Substitutions in a minibinder for an AraC family transcriptional regulator

The target was an AraC family transcriptional regulator from Vibrio atlanticus.

Target sequence: MNINVVDCKSTEILYSRGSGKYNDAAANAWGQLMPFVYSNRLIQPETIMIGISHDDPNITHVDNIRYDACATIVTEMELPEGIDRKTILGGKYAKALHKGTYEKLSEAYSYLLLKWLPDSGFELRDQPCFEVYLNRDPRRTKPENLKTEIYIPIK

Starting binder sequence: MRIFKEEGLWALELIDVEGDPEELMFTAEELKEAAKALLESDVTEEERKVVEELLREVEKGEGGVKELGEDVSEESLRRDWRIVFRILEELESR

A model of the two together, with the target as the first chain:
């Protein structure tokens, strides 16, 4: 797994939040966001889809686990209930490309946070990790062809 | 963009913003339905040609690899993605 230290710009996004087990939270969050952005034709080839996992499921009660489904869309239109705007703060990140199934993403996060980061000389910033989905529609992508960039906020 | 059959489905293969190939999988019925809807919409002349080629290939059912549309400019990449986004929009609205 190739790991690069990068400086990211702050990025404005639209997002929807789901709660519960991460699979269910993610499905609910994307199920709220995607109909809105498609029906209003807000998606462009350069639009980036981002997932933010806010909570450690081994520590946080399942009812309080939060996932944000995000898209890099800037719009002044009125937003429906459940969709909001925010900024993903820029700065220094460790970026790693994960190729393969989403099932194995937790292993990649564990490696980055428990193995790579302690030996790197960097420290974690108080911001959430996020992941960038490089496939336009994971539901229509063969699992072995999935590509996900993981971003760890470091200092 | 390219179209072909794979594992009982149809793949649309495009080039992503990084320059890498990306496949999206559809059923024949999904592509036929979306293509027909797009042909009744306000697609551009260039988009219409590509969608007509797409519909013909799916209706034939042969499944060999085919190039859709003319690759005459950098804009053909954005055209192809616009078509795919319109297909996804059509299918998501169901």
């Amino acid at each position: 797994m190739n790991i690069n230290v990068v400086d990211c710009k702050s990025t404005e996004i639209l997002y929807s939040r789901g709660s519960g087990k991460y699979n269910d939270a993610a499905a609910n969050a994307w199920g709220q966001l995607m109909p809105f952005v498609y029906s209003n034709r807000l998606i462009q080839p350069e639009t980036i889809m981002i997932g933010i996992s806010h909570d450690d499921p081994n520590i946080t009660h399942v009812d309080n686990i939060r996932y944000d489904a995000c898209a890099t869309i800037v719009t002044e239109m009125e937003l429906p209930e459940g969709i909001d705007r925010k900024t993903i703060l820029g700065g220094k990140y460790a970026k790693a490309l994960h190729k393969g199934t989403y099932e194995k993403l937790s292993e990649a996060y564990s490696y980055l946070l428990l193995k790579w980061l302690p030996d790197s000389g960097f420290e974690l910033r108080d911001q959430p990790c996020f992941e960038v989905y490089l496939n336009r529609d994971p539901r229509r992508t063969k699992p072995e062809n999935l590509k996900t960039e993981i971003y760890i906020p470091i200092k | 963009m390219r179209i072909f059959k794979e594992e009982g489905l149809w793949a649309l293969e495009l080039i992503d913003v990084e320059g890498d190939p990306e496949e999206l999988m559809f059923t024949a019925e999904e592509l036929k339905e979306a293509a027909k809807a797009l042909l009744e919409s306000d697609v551009t002349e260039e988009e219409r040609k590509v969608v007509e080629e797409l519909l013909r290939e799916v209706e034939k059912g042969e499944g060999g690899v085919k190039e859709l549309g003319e690759d005459v400019s950098e804009e053909s990449l954005r055209r192809d993605w616009r078509i795919v986004f319109r297909i996804l929009e059509e299918l998501e609205s169901r």

All structures and binding outcomes were predicted from models of the complex, not measured.

Trial 1. With E18->N in the binder, predicted affinity stayed about where it was. The loop glutamate had made no steady contact, whereas the neutral asparagine hydrogen-bonded to target E149. The new bond brought no clear benefit, and the starting design remained the current lead.

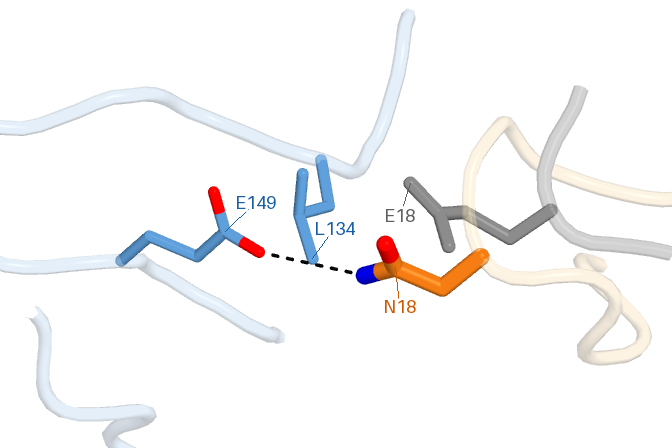
Binder E18->N near target L134 and E149, with the old side chain gray, the new one orange and target residues blue. Dashes in these pictures mark polar contacts in a single prediction; a bond that most other predictions lack is treated as absent in the text.

Trial 2. If tested, a binder with V17->L, E23->Y and R78->W was expected to trail the current lead. Binder L17 rested against target E46, while Y23 remained peripheral. In helix 3, W78 kept contact with target P45 but could not reproduce the arginine's salt bridge to E46, a plausible cost. The set was dropped.

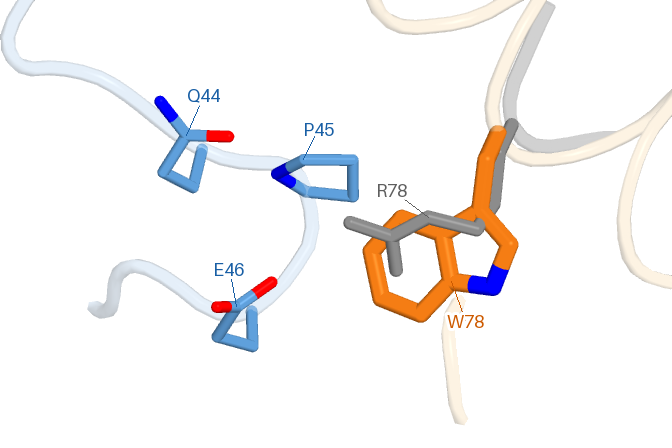
Binder R78->W beside target Q44, P45 and E46.

Trial 3. With E6->A, R78->K and W81->Y, the modelled complex seemed more loosely bound. Alanine removed the salt bridge to target K142. Lysine, although still positive, held neither target P45 nor E46, and the smaller ring of Y81 touched target R136 but lost P45. Any of these losses could have contributed, and none was carried forward.

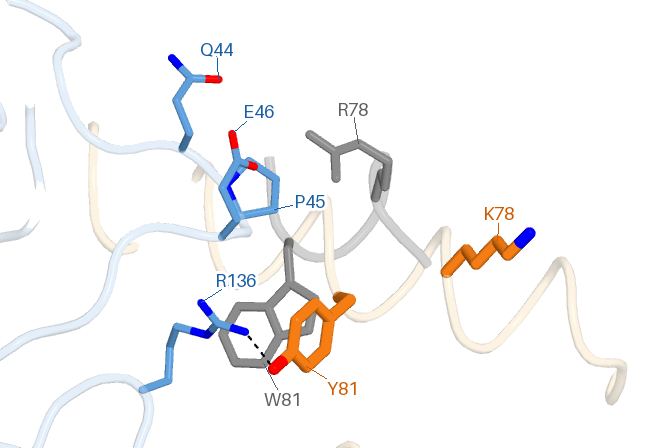
Binder W81->Y and R78->K with target Q44, P45, E46 and R136.

Trial 4. The model indicated that E22->Y, R78->Y and R86->Q greatly weakened the interface. Binder E22 had hydrogen-bonded to the backbone of target R136, R78 had paired with target E46, and R86 had lain near the like-charged target R41. The discarded variant could not be placed with confidence, so its contacts offered no explanation.

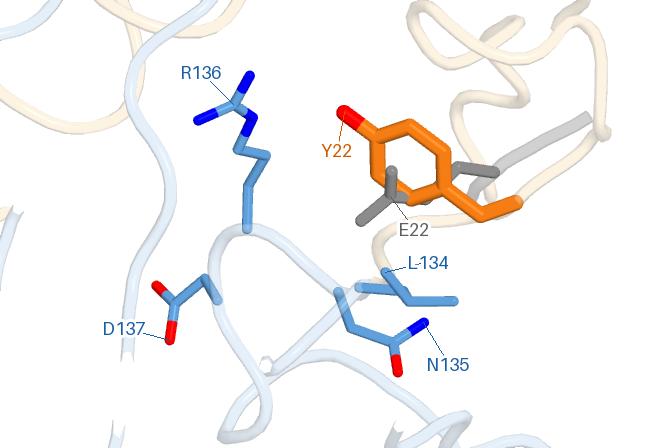
Binder E22->Y near target L134, N135, R136 and D137.

Trial 5. With E22->H, M25->F and E89->M, predicted affinity fell. Histidine lost the bond to the target R136 backbone, and methionine kept contact with target Y38 but gave up the salt bridge to R41. Binder F25 preserved the backbone bonds to target R140 while shifting its packing to K142. New polar contacts from binder D20 and E23 apparently did not compensate, and the current lead stood.

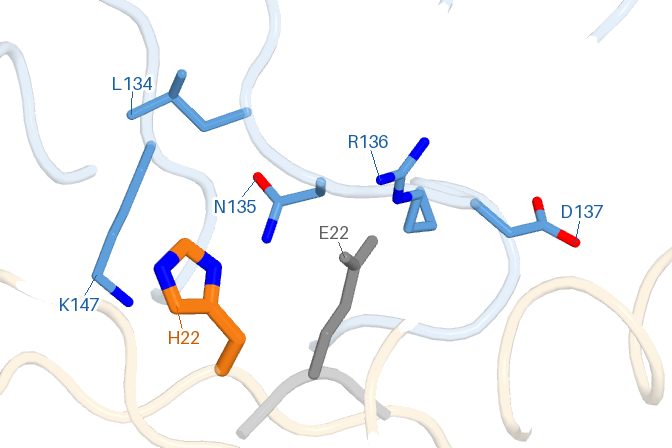
Binder E22->H with target L134, N135, R136, D137 and K147.

Trial 6. A binder carrying L24->F, V43->L and F85->S was expected to test far behind the current lead. Binder F85 had lain against target I43, Q44, P45 and R136, and the small, polar serine left that patch uncovered. This probably outweighed the new contacts of F24 with target R136 and R140. Binder position 43 made no steady contact in either form. All were rejected.

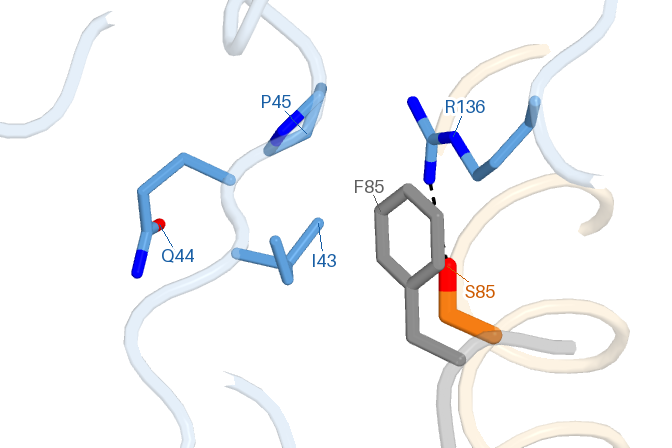
Binder F85->S facing target I43, Q44, P45 and R136.

Trial 7. With E6->K, E23->Q and E92->M, the modelled complex seemed much more loosely bound. Lysine turned the salt bridge with target K142 into a meeting of like charges. Methionine lay against target M34 and Y38 but forfeited the bridge to R139, while Q23 stayed marginal. Removing acids from beside basic target residues was a likely cause, and the set was abandoned.

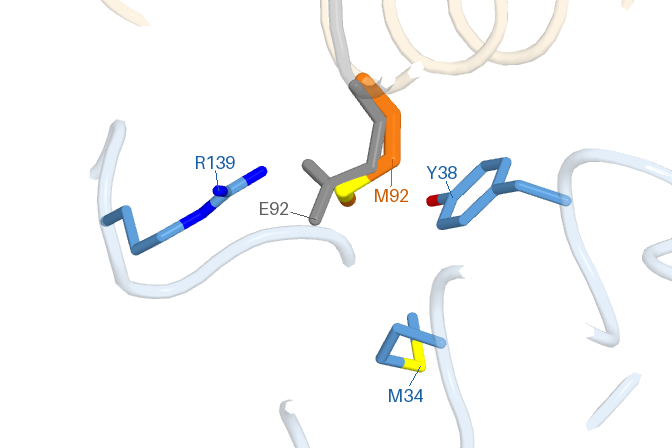
Binder E92->M with target M34, Y38 and R139.

Trial 8. According to the model, E6->A, E22->I and R86->A severely weakened the interface. The bridge to target K142 disappeared again. Isoleucine touched target N135, but its hydrocarbon side chain could not hydrogen-bond to the R136 backbone. Removing the positive charge near target R41 did not rescue the design, and the current lead was unchanged.

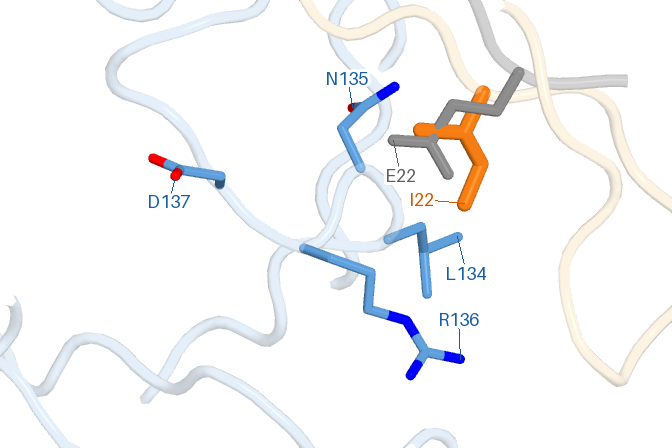
Binder E22->I beside target L134, N135, R136 and D137.

Trial 9. With E22->L and L24->F, predicted affinity declined. Leucine settled against target L134 and K147 instead of N135 and R136, while phenylalanine leaned on target R140. Binder P21 and E23 gained hydrogen bonds, but the pair was dropped. Every replacement of binder E22 had now accompanied a setback, suggesting that its backbone bond mattered, although it was never changed alone.

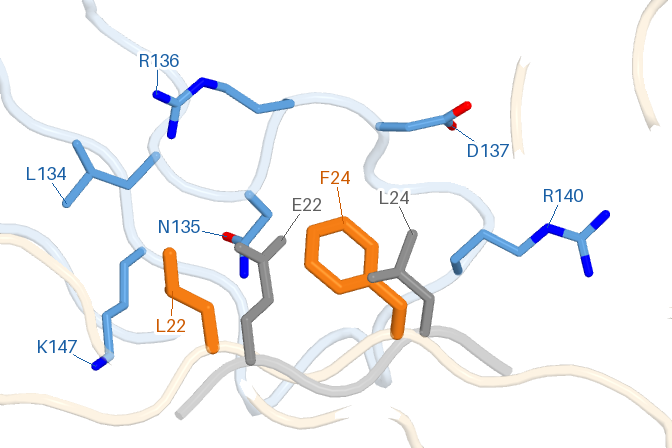
Binder E22->L and L24->F with target L134, N135, R136, D137, R140 and K147.

Trial 10. If tested, F85->L alone was expected to come out ahead of the current lead. Leucine covered the same target residues as phenylalanine: I43, Q44, P45 and R136. Binder L88 also came against target R136, while E22 lost its packing there. Together with the serine variant, this suggested that the patch needed nonpolar bulk but accommodated a branched chain better than a ring. The variant became the current lead.

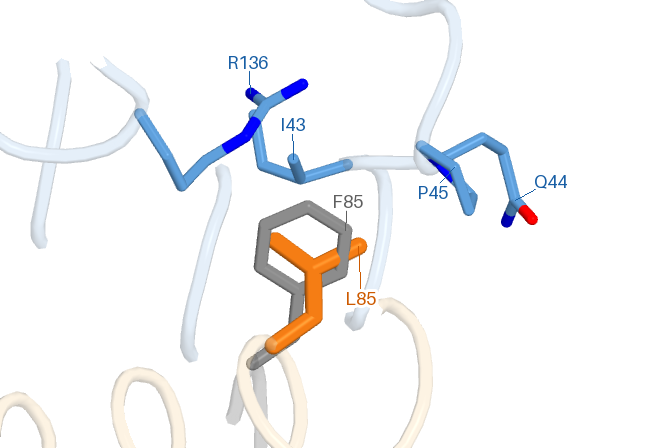
Binder F85->L against target I43, Q44, P45 and R136.

Trial 11. With E18->N and M25->Y, the modelled complex seemed more tightly bound, and both were kept. Binder N18 only grazed target L134 and E149. In strand 3, Y25 retained the backbone bonds to target R140 and moved its packing to K142, whose long side chain can support a ring. The neutral result of trial 1 pointed toward tyrosine as the contributor, but the background differed, and phenylalanine had made the same contacts in the unsuccessful trial 5.

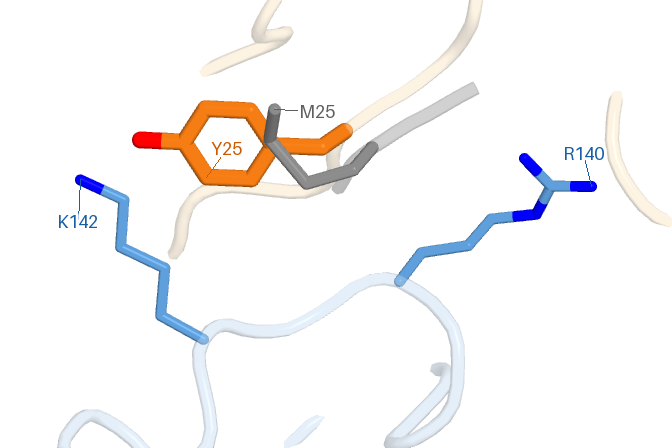
Binder M25->Y beside target R140 and K142.

Trial 12. The model suggested that E92->D left the interface about as strong as before. The shorter acid still touched target Y38 but no longer bridged to R139. That bridge therefore appeared dispensable, which made the charge reversal at binder position 6 a stronger suspect in trial 7. The current lead kept E92.

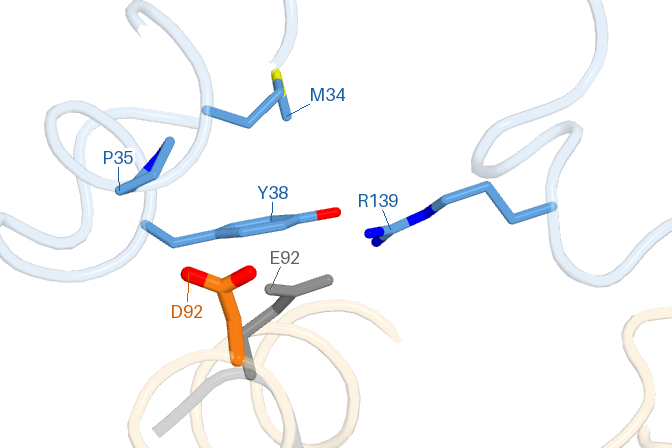
Binder E92->D with target M34, P35, Y38 and R139.

Trial 13. With D16->M, E23->V and R86->Q, predicted affinity dropped. Binder positions 16 and 23 lost only glancing contacts, with target K147 and N145 respectively. Glutamine removed the like charge near target R41, but also the packing against it, and the salt bridge from binder D42 to R41 vanished. Those losses may have outweighed any electrostatic relief. The set was not retained.

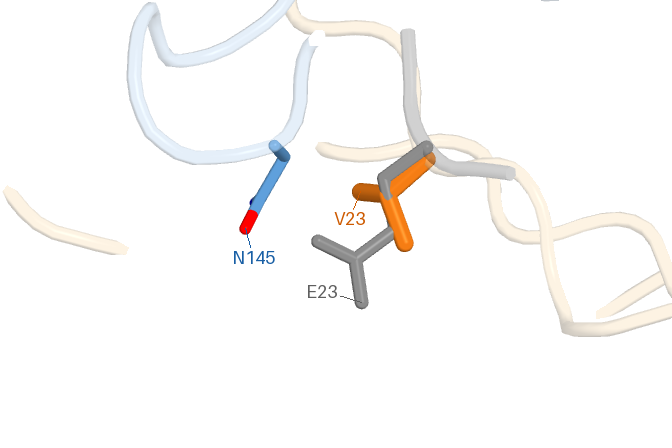
Binder E23->V near target N145.

Trial 14. A binder with D20->W was expected to test about level with the current lead. Tryptophan gave up the salt bridge to target K147 and found no steady partner, while binder L24 came against target D137 and R140. Either the bridge contributed little or the new packing offset its loss. D20 was retained.

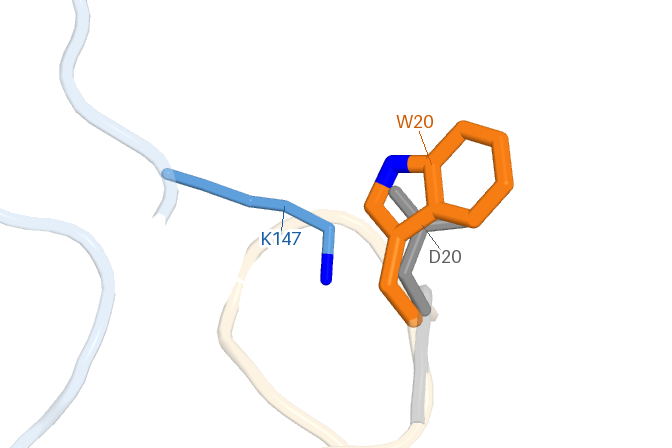
Binder D20->W near target K147.

Trial 15. With V17->R, L77->N and E89->Y, the modelled complex seemed more tightly bound. Where valine had made no steady contact, arginine lay along target L134 and formed a salt bridge with E149. Tyrosine kept the packing against target Y38 and R41, trading the R41 salt bridge for a hydrogen bond to the target I43 backbone, which methionine could not have supplied. Binder position 77 stayed out of contact. All three were kept, although their separate contributions were unresolved.

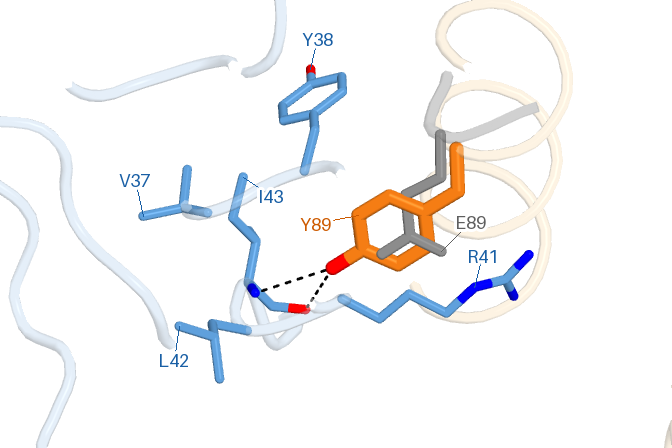
Binder E89->Y with target V37, Y38, R41, L42 and I43.

The best design combined V17->R, E18->N, M25->Y, L77->N, F85->L and E89->Y. It was predicted to bind far better than the starting design, with a confidently modelled interface.

Final binder sequence: MRIFKEEGLWALELIDRNGDPEELYFTAEELKEAAKALLESDVTEEERKVVEELLREVEKGEGGVKELGEDVSEESNRRDWRIVLRILYELESR

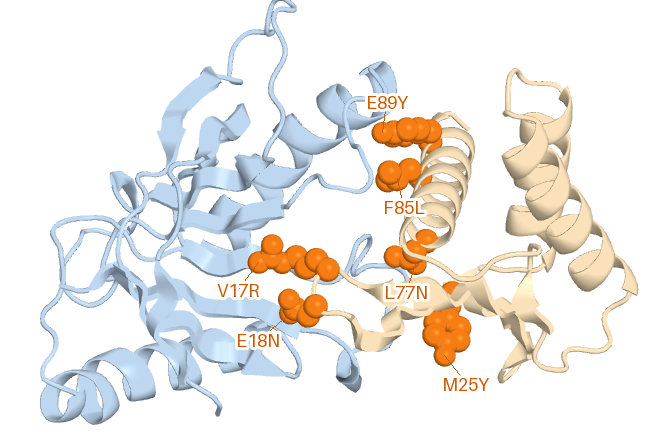
The final complex, with the target pale blue, the binder pale orange and the side chains differing from the start as orange spheres.

The predictions favored an interface carried by binder helix 3 and strand 3. On the helix, the clearest preference was for leucine at 85, covering target I43 to P45 and R136. The best design also had R78 pairing with target E46, W81 against P45 and R136, and Y89 combining packing on Y38 and R41 with a bond to the I43 backbone. On the strand, the favored arrangement had E22 bonded to the target R136 backbone, and Y25 bonded through its own backbone to target R140 with its ring against K142. Around these, charges were matched: binder E6 with target K142, E30 with R140, and R17 with E149, which N18 also hydrogen-bonded.

The salt bridges from binder D20 and E92 appeared individually expendable. On the evidence of combined substitutions, the predictions disfavored a small polar residue at binder position 85, loss or reversal of the charge at 6, and replacement of E22, R78 or R86, despite the like charge beside the last. Greasy or aromatic side chains generally fared poorly in sets where they displaced a polar contact without supplying another.